Replacements in a minibinder against an HNH endonuclease

The site is a largely helical surface where arginines and lysines lie among aromatic and aliphatic side chains. A binder must cover the nonpolar groups without stranding the charges beside them. The target is an HNH endonuclease from Candidatus Woesebacteria, possibly a single domain of it, and the binder has 85 residues. All structures and binding changes here are computed, not measured.

Target: MPIVGEKKRKEYQRLYHLKTWNKRRSKHKFLKRKREQDLVKWLAEYKEGKCCEICGESYPKCLDFHHKDHKEKIGAVSDLVAKGYGRETILREIGKCLILCKNCHVKIHDK

Starting binder: MSDLEIVKEVYERYKPYEAPFDKEQLEIMKDELMMGAGSSVEAFDRALEFKKELEEVMDDPEKREELKKEILDFAQEVIEELEAQ

Each trial modifies the incumbent, the best design so far. Residues belong to the binder unless marked as the target's.

Trial 1 makes R13->D, M34->V and M35->Y. R13 lies against the like-charged target R24, M34 touches target Y85, and M35 nestles among target L31, K32, R35 and G84. Placed in the incumbent, these shift predicted binding very unfavorably. No reliable pose emerges. A rigid ring may fit poorly where methionine bends, though any of the three could be responsible.

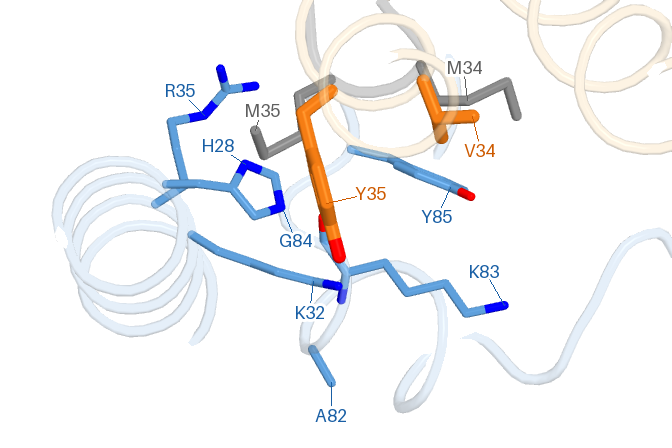
M35->Y and M34->V on the earlier pose near target K32, R35 and Y85, with old side chains gray, new ones orange and target residues blue. Each close-up shows one of several predicted models, with close polar atoms joined by dashes; only those that persist from model to model count as bonds in the text.

Trial 2 pairs M35->Y with Y17->D, replacing a loop tyrosine that rests on target Q13 and H17. The predicted association weakens sharply, and the binder's placement becomes uncertain. A second loss involving Y35 adds suspicion without isolating it.

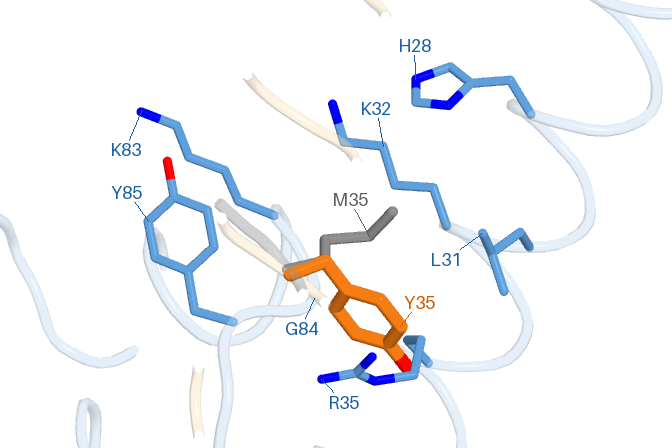
M35->Y on the earlier pose, among target L31, K32, R35 and G84.

Trial 3 combines Y17->H with E32->F. In helix 2, E32 forms a salt bridge to target R24, hydrogen-bonds to target H28 and touches target L31. The variant is predicted to reduce affinity greatly, with no dependable pose. Phenylalanine can make neither polar bond, a plausible cost.

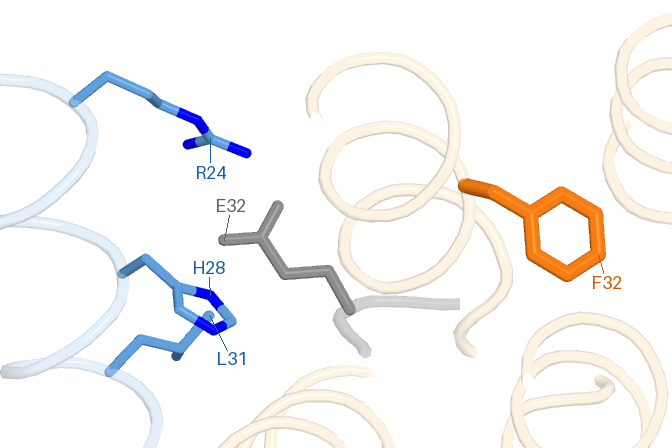
E32->F on the earlier pose, beside target R24, H28 and L31.

Trial 4 makes Y17->W and D31->G. D31 lies on target H28 and pairs with target K32. The result is a much poorer predicted binder whose position is unresolved. Glycine removes the charge and tends to loosen a helix, although the larger ring at 17 may also matter.

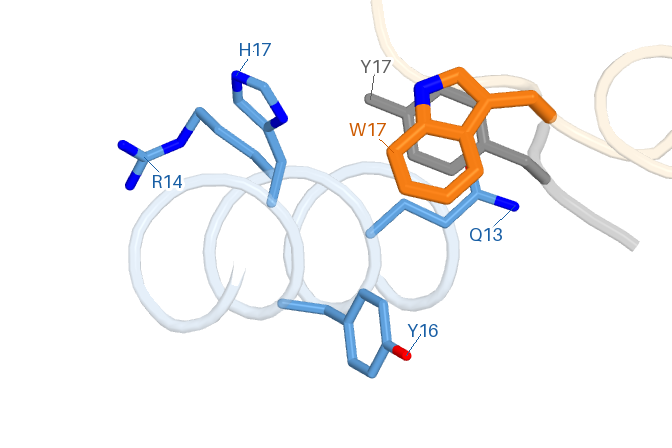
Y17->W near target Q13, Y16 and H17.

Trial 5 makes G38->E and L48->F. The backbone of loop residue G38 hydrogen-bonds to target T89, and L48 touches target I74. Modelled binding shifts strongly for the worse, leaving no trustworthy pose. So close a backbone approach may leave little room for a side chain at 38.

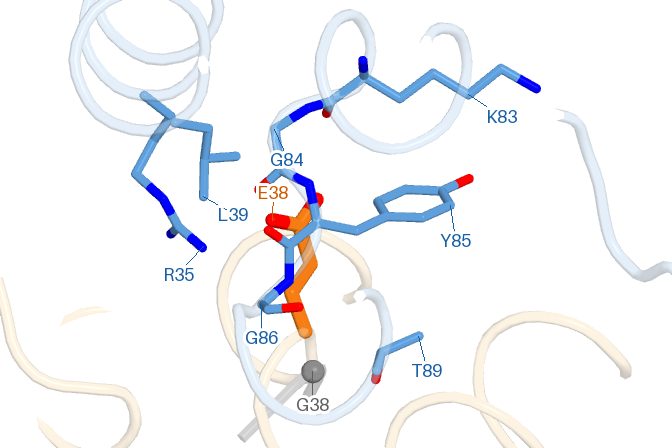
G38->E on the earlier pose, near target Y85, G86 and T89.

Trial 6 revisits R13->D, facing target R24, alongside A19->W. A19 only grazes target K10, Q13 and R14. Relative to the incumbent, the predicted association strengthens. D13 forms a salt bridge with target R24, W19 lies against target R14, and K51 no longer approaches the like-charged target K83. Turning repulsion into attraction probably helps, as may the added ring. Both replacements carry forward, suggesting that trial 1 suffered from its other two.

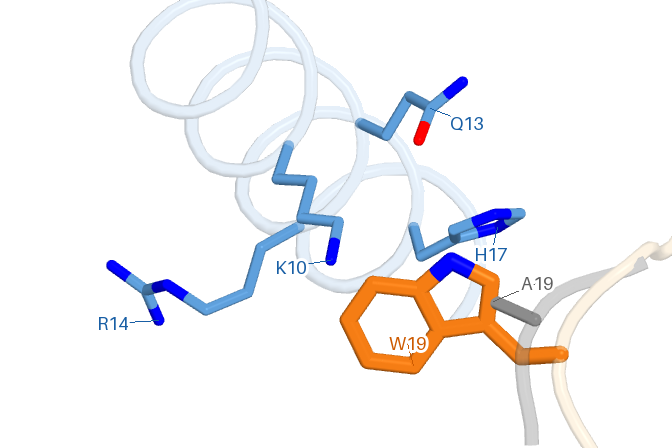
A19->W near target K10, Q13 and R14.

Trial 7 makes K15->E and P16->E at the end of helix 1, where neither residue holds a lasting target contact. The pair is predicted to enhance affinity and joins the incumbent. Neither glutamate makes steady contact either. Y17 moves from target H17 to target W21 and R24, and I28 gains target R25, while E24 leaves target W21 and E32 loses its hydrogen bond to target H28. The contacts offer no clear explanation, though extra negative charge may suit this basic surface.

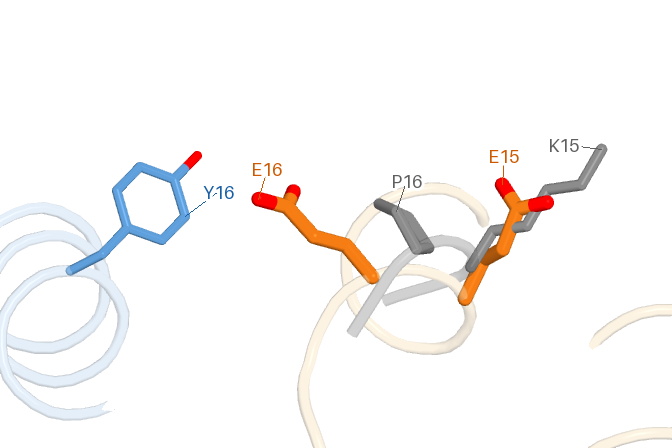
P16->E and K15->E, with target Y16.

Trial 8 makes E32->K and D45->E. The old acids pair with target R24 and R92, respectively. The model predicts a far poorer binder and cannot settle on a pose. Lysine puts positive charge beside an arginine, which seems more disruptive than lengthening the acid at 45.

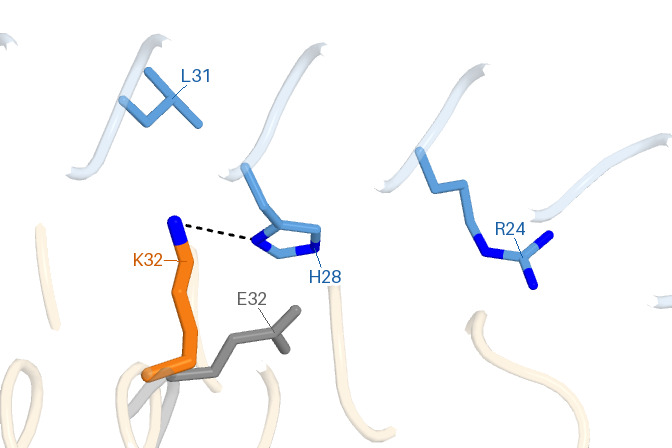
E32->K beside target R24, H28 and L31.

Trial 9 combines M1->E, F21->W and E32->F. M1 touches target L31, F21 brushes target W21, and E32 pairs with target R24. Together they shift predicted binding very unfavorably, with no credible pose. Losing both a nonpolar contact and a salt bridge could account for this.

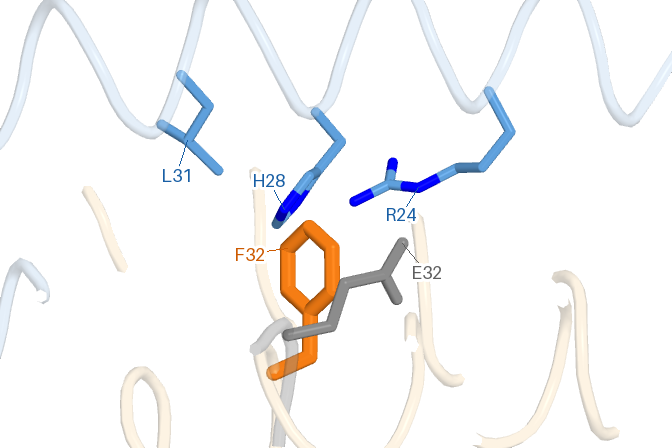
E32->F on the earlier pose, with target R24, H28 and L31.

Trial 10 makes F21->L, E24->R and E32->A. F21 skims target W21, while E24 and E32 pair with target R25 and R24, respectively. The predicted association is much weaker. L21 has no steady contact, the new arginine rests on target W21, and A32 scarcely reaches target H28. Both salt bridges vanish, as does the one from E9 to target R24, and Y17 and M29 leave target W21. Stripping acids from the arginine pair is the likely cost.

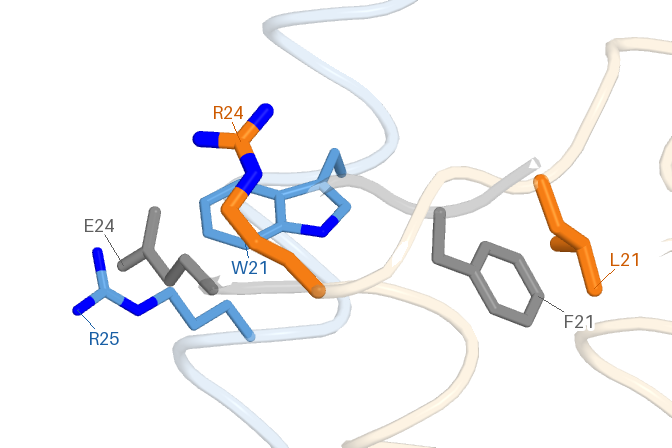
E24->R and F21->L near target W21 and R25.

Trial 11 makes E18->T, F21->Y and I28->V. E18 and F21 lightly touch target H17 and W21, respectively, while I28 sits among target W21, R25 and H28. The variant is predicted to reduce affinity. T18 reaches target Q13 and Y21 reaches target H17, but V28 loses target R25. Elsewhere, D13 gains a salt bridge to target K27, E9 loses one to target R24, and M29 leaves target W21. Thinner packing at 28 may outweigh the gains.

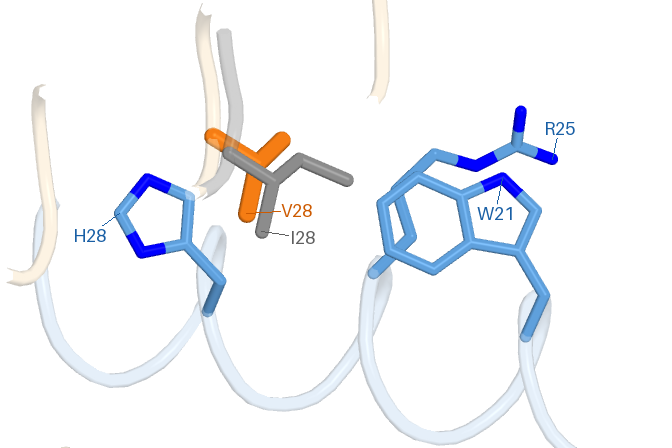
I28->V among target W21, R25 and H28.

Trial 12 pairs E18->D, at the fringe of target H17, with Q25->P. Q25 lies against target W21. This makes a much poorer predicted binder, without a well-defined pose. Proline lacks a backbone amide hydrogen and may distort helix 2.

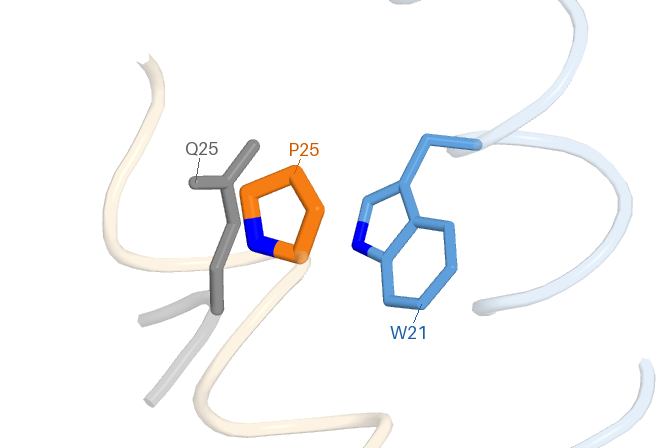
Q25->P beside target W21.

Trial 13 makes D13->Y and D31->F. D13 pairs with target R24, while D31 hydrogen-bonds to target H28 and pairs with target K32. Computed binding shifts steeply downward, and no pose can be trusted. The rings presumably cannot make up for two lost charges.

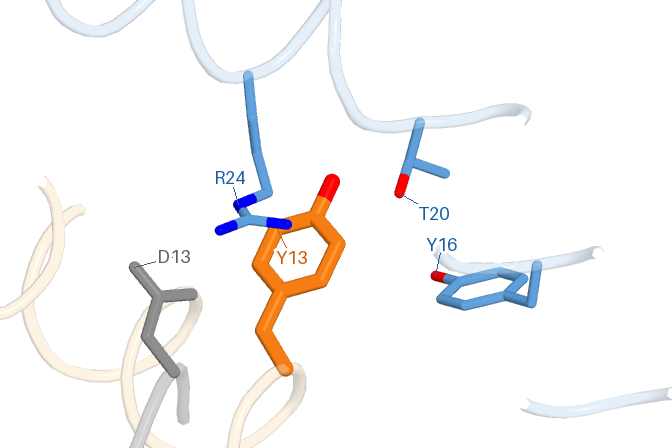
D13->Y near target Y16, T20 and R24.

Trial 14 makes K30->R, D31->E and G36->W. Only D31 has steady target contacts, with target H28 and K32. The predicted association strengthens, and all three carry forward. E31 preserves the hydrogen bond and salt bridge, while R30 and W36 find no lasting partner. M1 gains packing on target K34 and backbone hydrogen bonds with target R35 and D38. E9 loses target R24, Y17 loses target W21, and V41 loses target E88. The benefit may be indirect, perhaps a slight reseating of the binder, and cannot be assigned to one replacement.

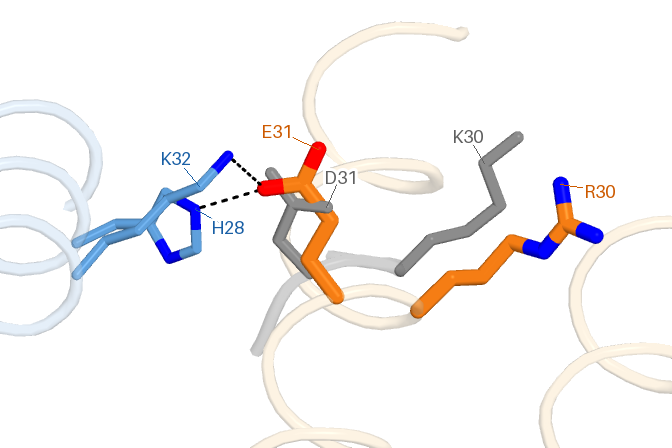
D31->E and K30->R, with target H28 and K32.

Trial 15 combines Y17->D and M34->V. Y17 now rests on target T20 and R24, and M34 on target Y85. The variant is predicted to reduce affinity. The pose shifts, with D17 touching target Y16, hydrogen-bonding to target H17 and pairing with target R24. V34 retains target Y85, but M1 loses target L31, K34 and R35. The new salt bridge may come at the expense of that anchor.

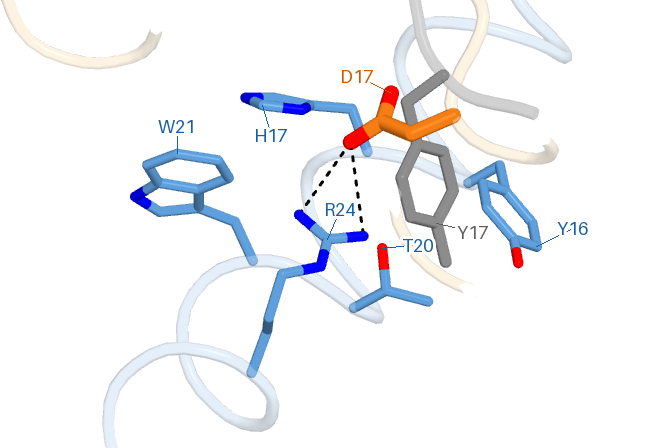
Y17->D with the old binder laid onto the new pose, near target Y16, H17, T20 and R24.

Trial 16 makes M1->E and E24->F. M1 lies on target L31 and K34, while E24 touches target W21 and pairs with target R25. The binder is predicted to be far poorer, and its placement is unclear. Each replacement plausibly mismatches its site, putting charge on a leucine and removing it from beside an arginine.

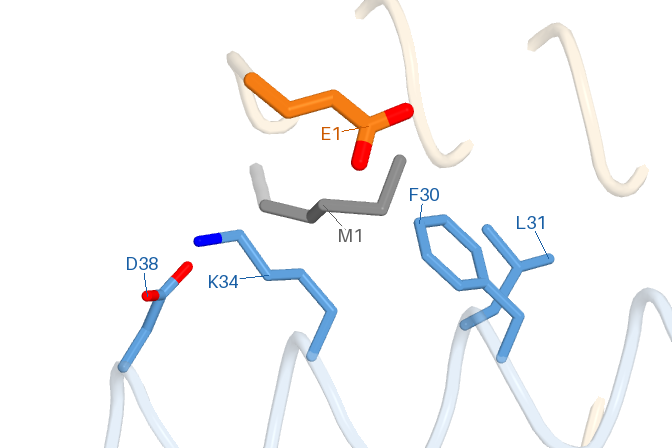
M1->E on the earlier pose, near target L31, K34 and D38.

Trial 17 makes E9->W and Q25->V. E9 pairs with target K27 and touches target L31, and Q25 rests on target W21. Predicted binding shifts very unfavorably, with no reliable pose. Tryptophan forfeits the salt bridge, and branched valine may sit poorly in the helix.

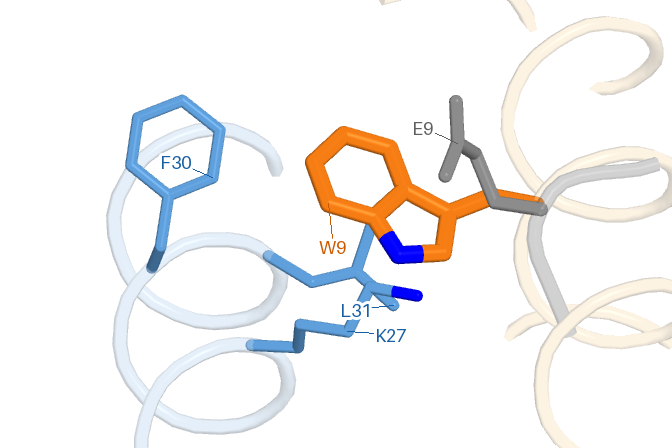
E9->W near target K27, F30 and L31.

Trial 18 pairs E32->A with F44->L. E32 now hydrogen-bonds to target H28, and F44 spans target I74, Y85 and T89. The modelled association weakens greatly, leaving the pose undetermined. Alanine cannot make that hydrogen bond, and leucine may underfill the ring's space.

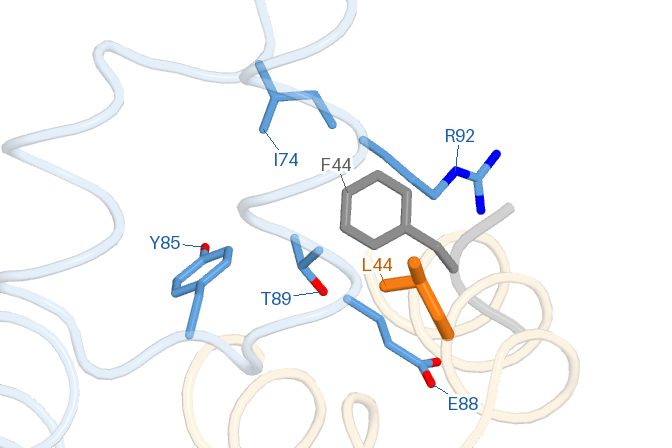
F44->L among target I74, Y85 and T89.

Trial 19 makes D13->E and S39->I. D13 now lies on target R24 and pairs with target K27, while S39 just brushes target E88 and R92. The variant is predicted to reduce affinity greatly and yields no convincing pose. With charge preserved, the cause is unclear, though reach at 13 or bulk in the loop could matter.

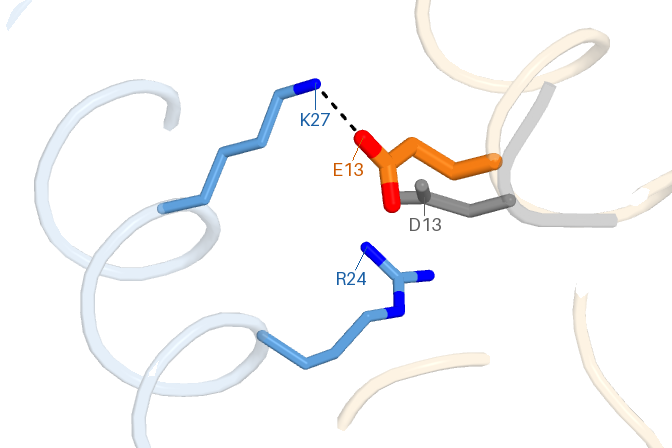
D13->E beside target R24 and K27.

The best design comes from trial 14 and carries R13->D, K15->E, P16->E, A19->W, K30->R, D31->E and G36->W. Its interface is modelled with confidence, and it is predicted to bind far better than the starting design.

Final binder: MSDLEIVKEVYEDYEEYEWPFDKEQLEIMREELMMWAGSSVEAFDRALEFKKELEEVMDDPEKREELKKEILDFAQEVIEELEAQ

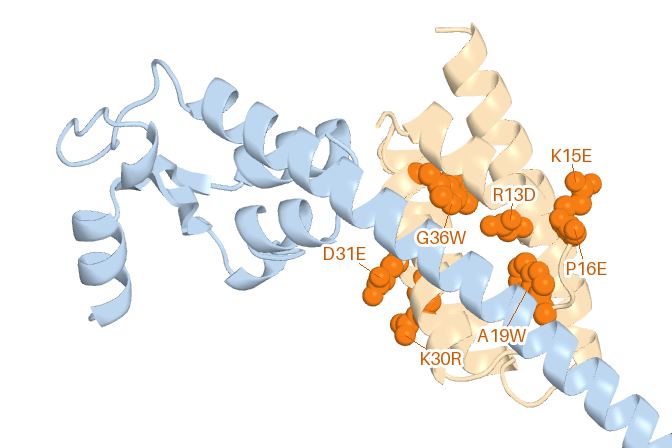
The final complex, with the target pale blue, the binder pale orange and side chains that differ from the start as orange spheres.

The predictions favor acids along the target's basic helix: D3 for target R35, E9 and D13 for target K27, E24 for target R25, and E31 for target K32. E31 and E32 also hydrogen-bond to target H28. Every variant replacing E32 fares far worse, although none changes it alone.

Between the charges, the predictions favor keeping the packing of M1 and M35 on target L31, Y17 on target T20 and R24, Q25 and I28 on target W21, and M34 and F44 on target Y85. Glycine at 38 appears to let the backbone reach target T89 and R92. They disfavor positive charge facing the target's arginines, rings in place of paired acids, extra bulk at 35, 38 or 39, and glycine or proline at the contact positions of helix 2. Since every trial combines replacements, these preferences for single positions remain inferences.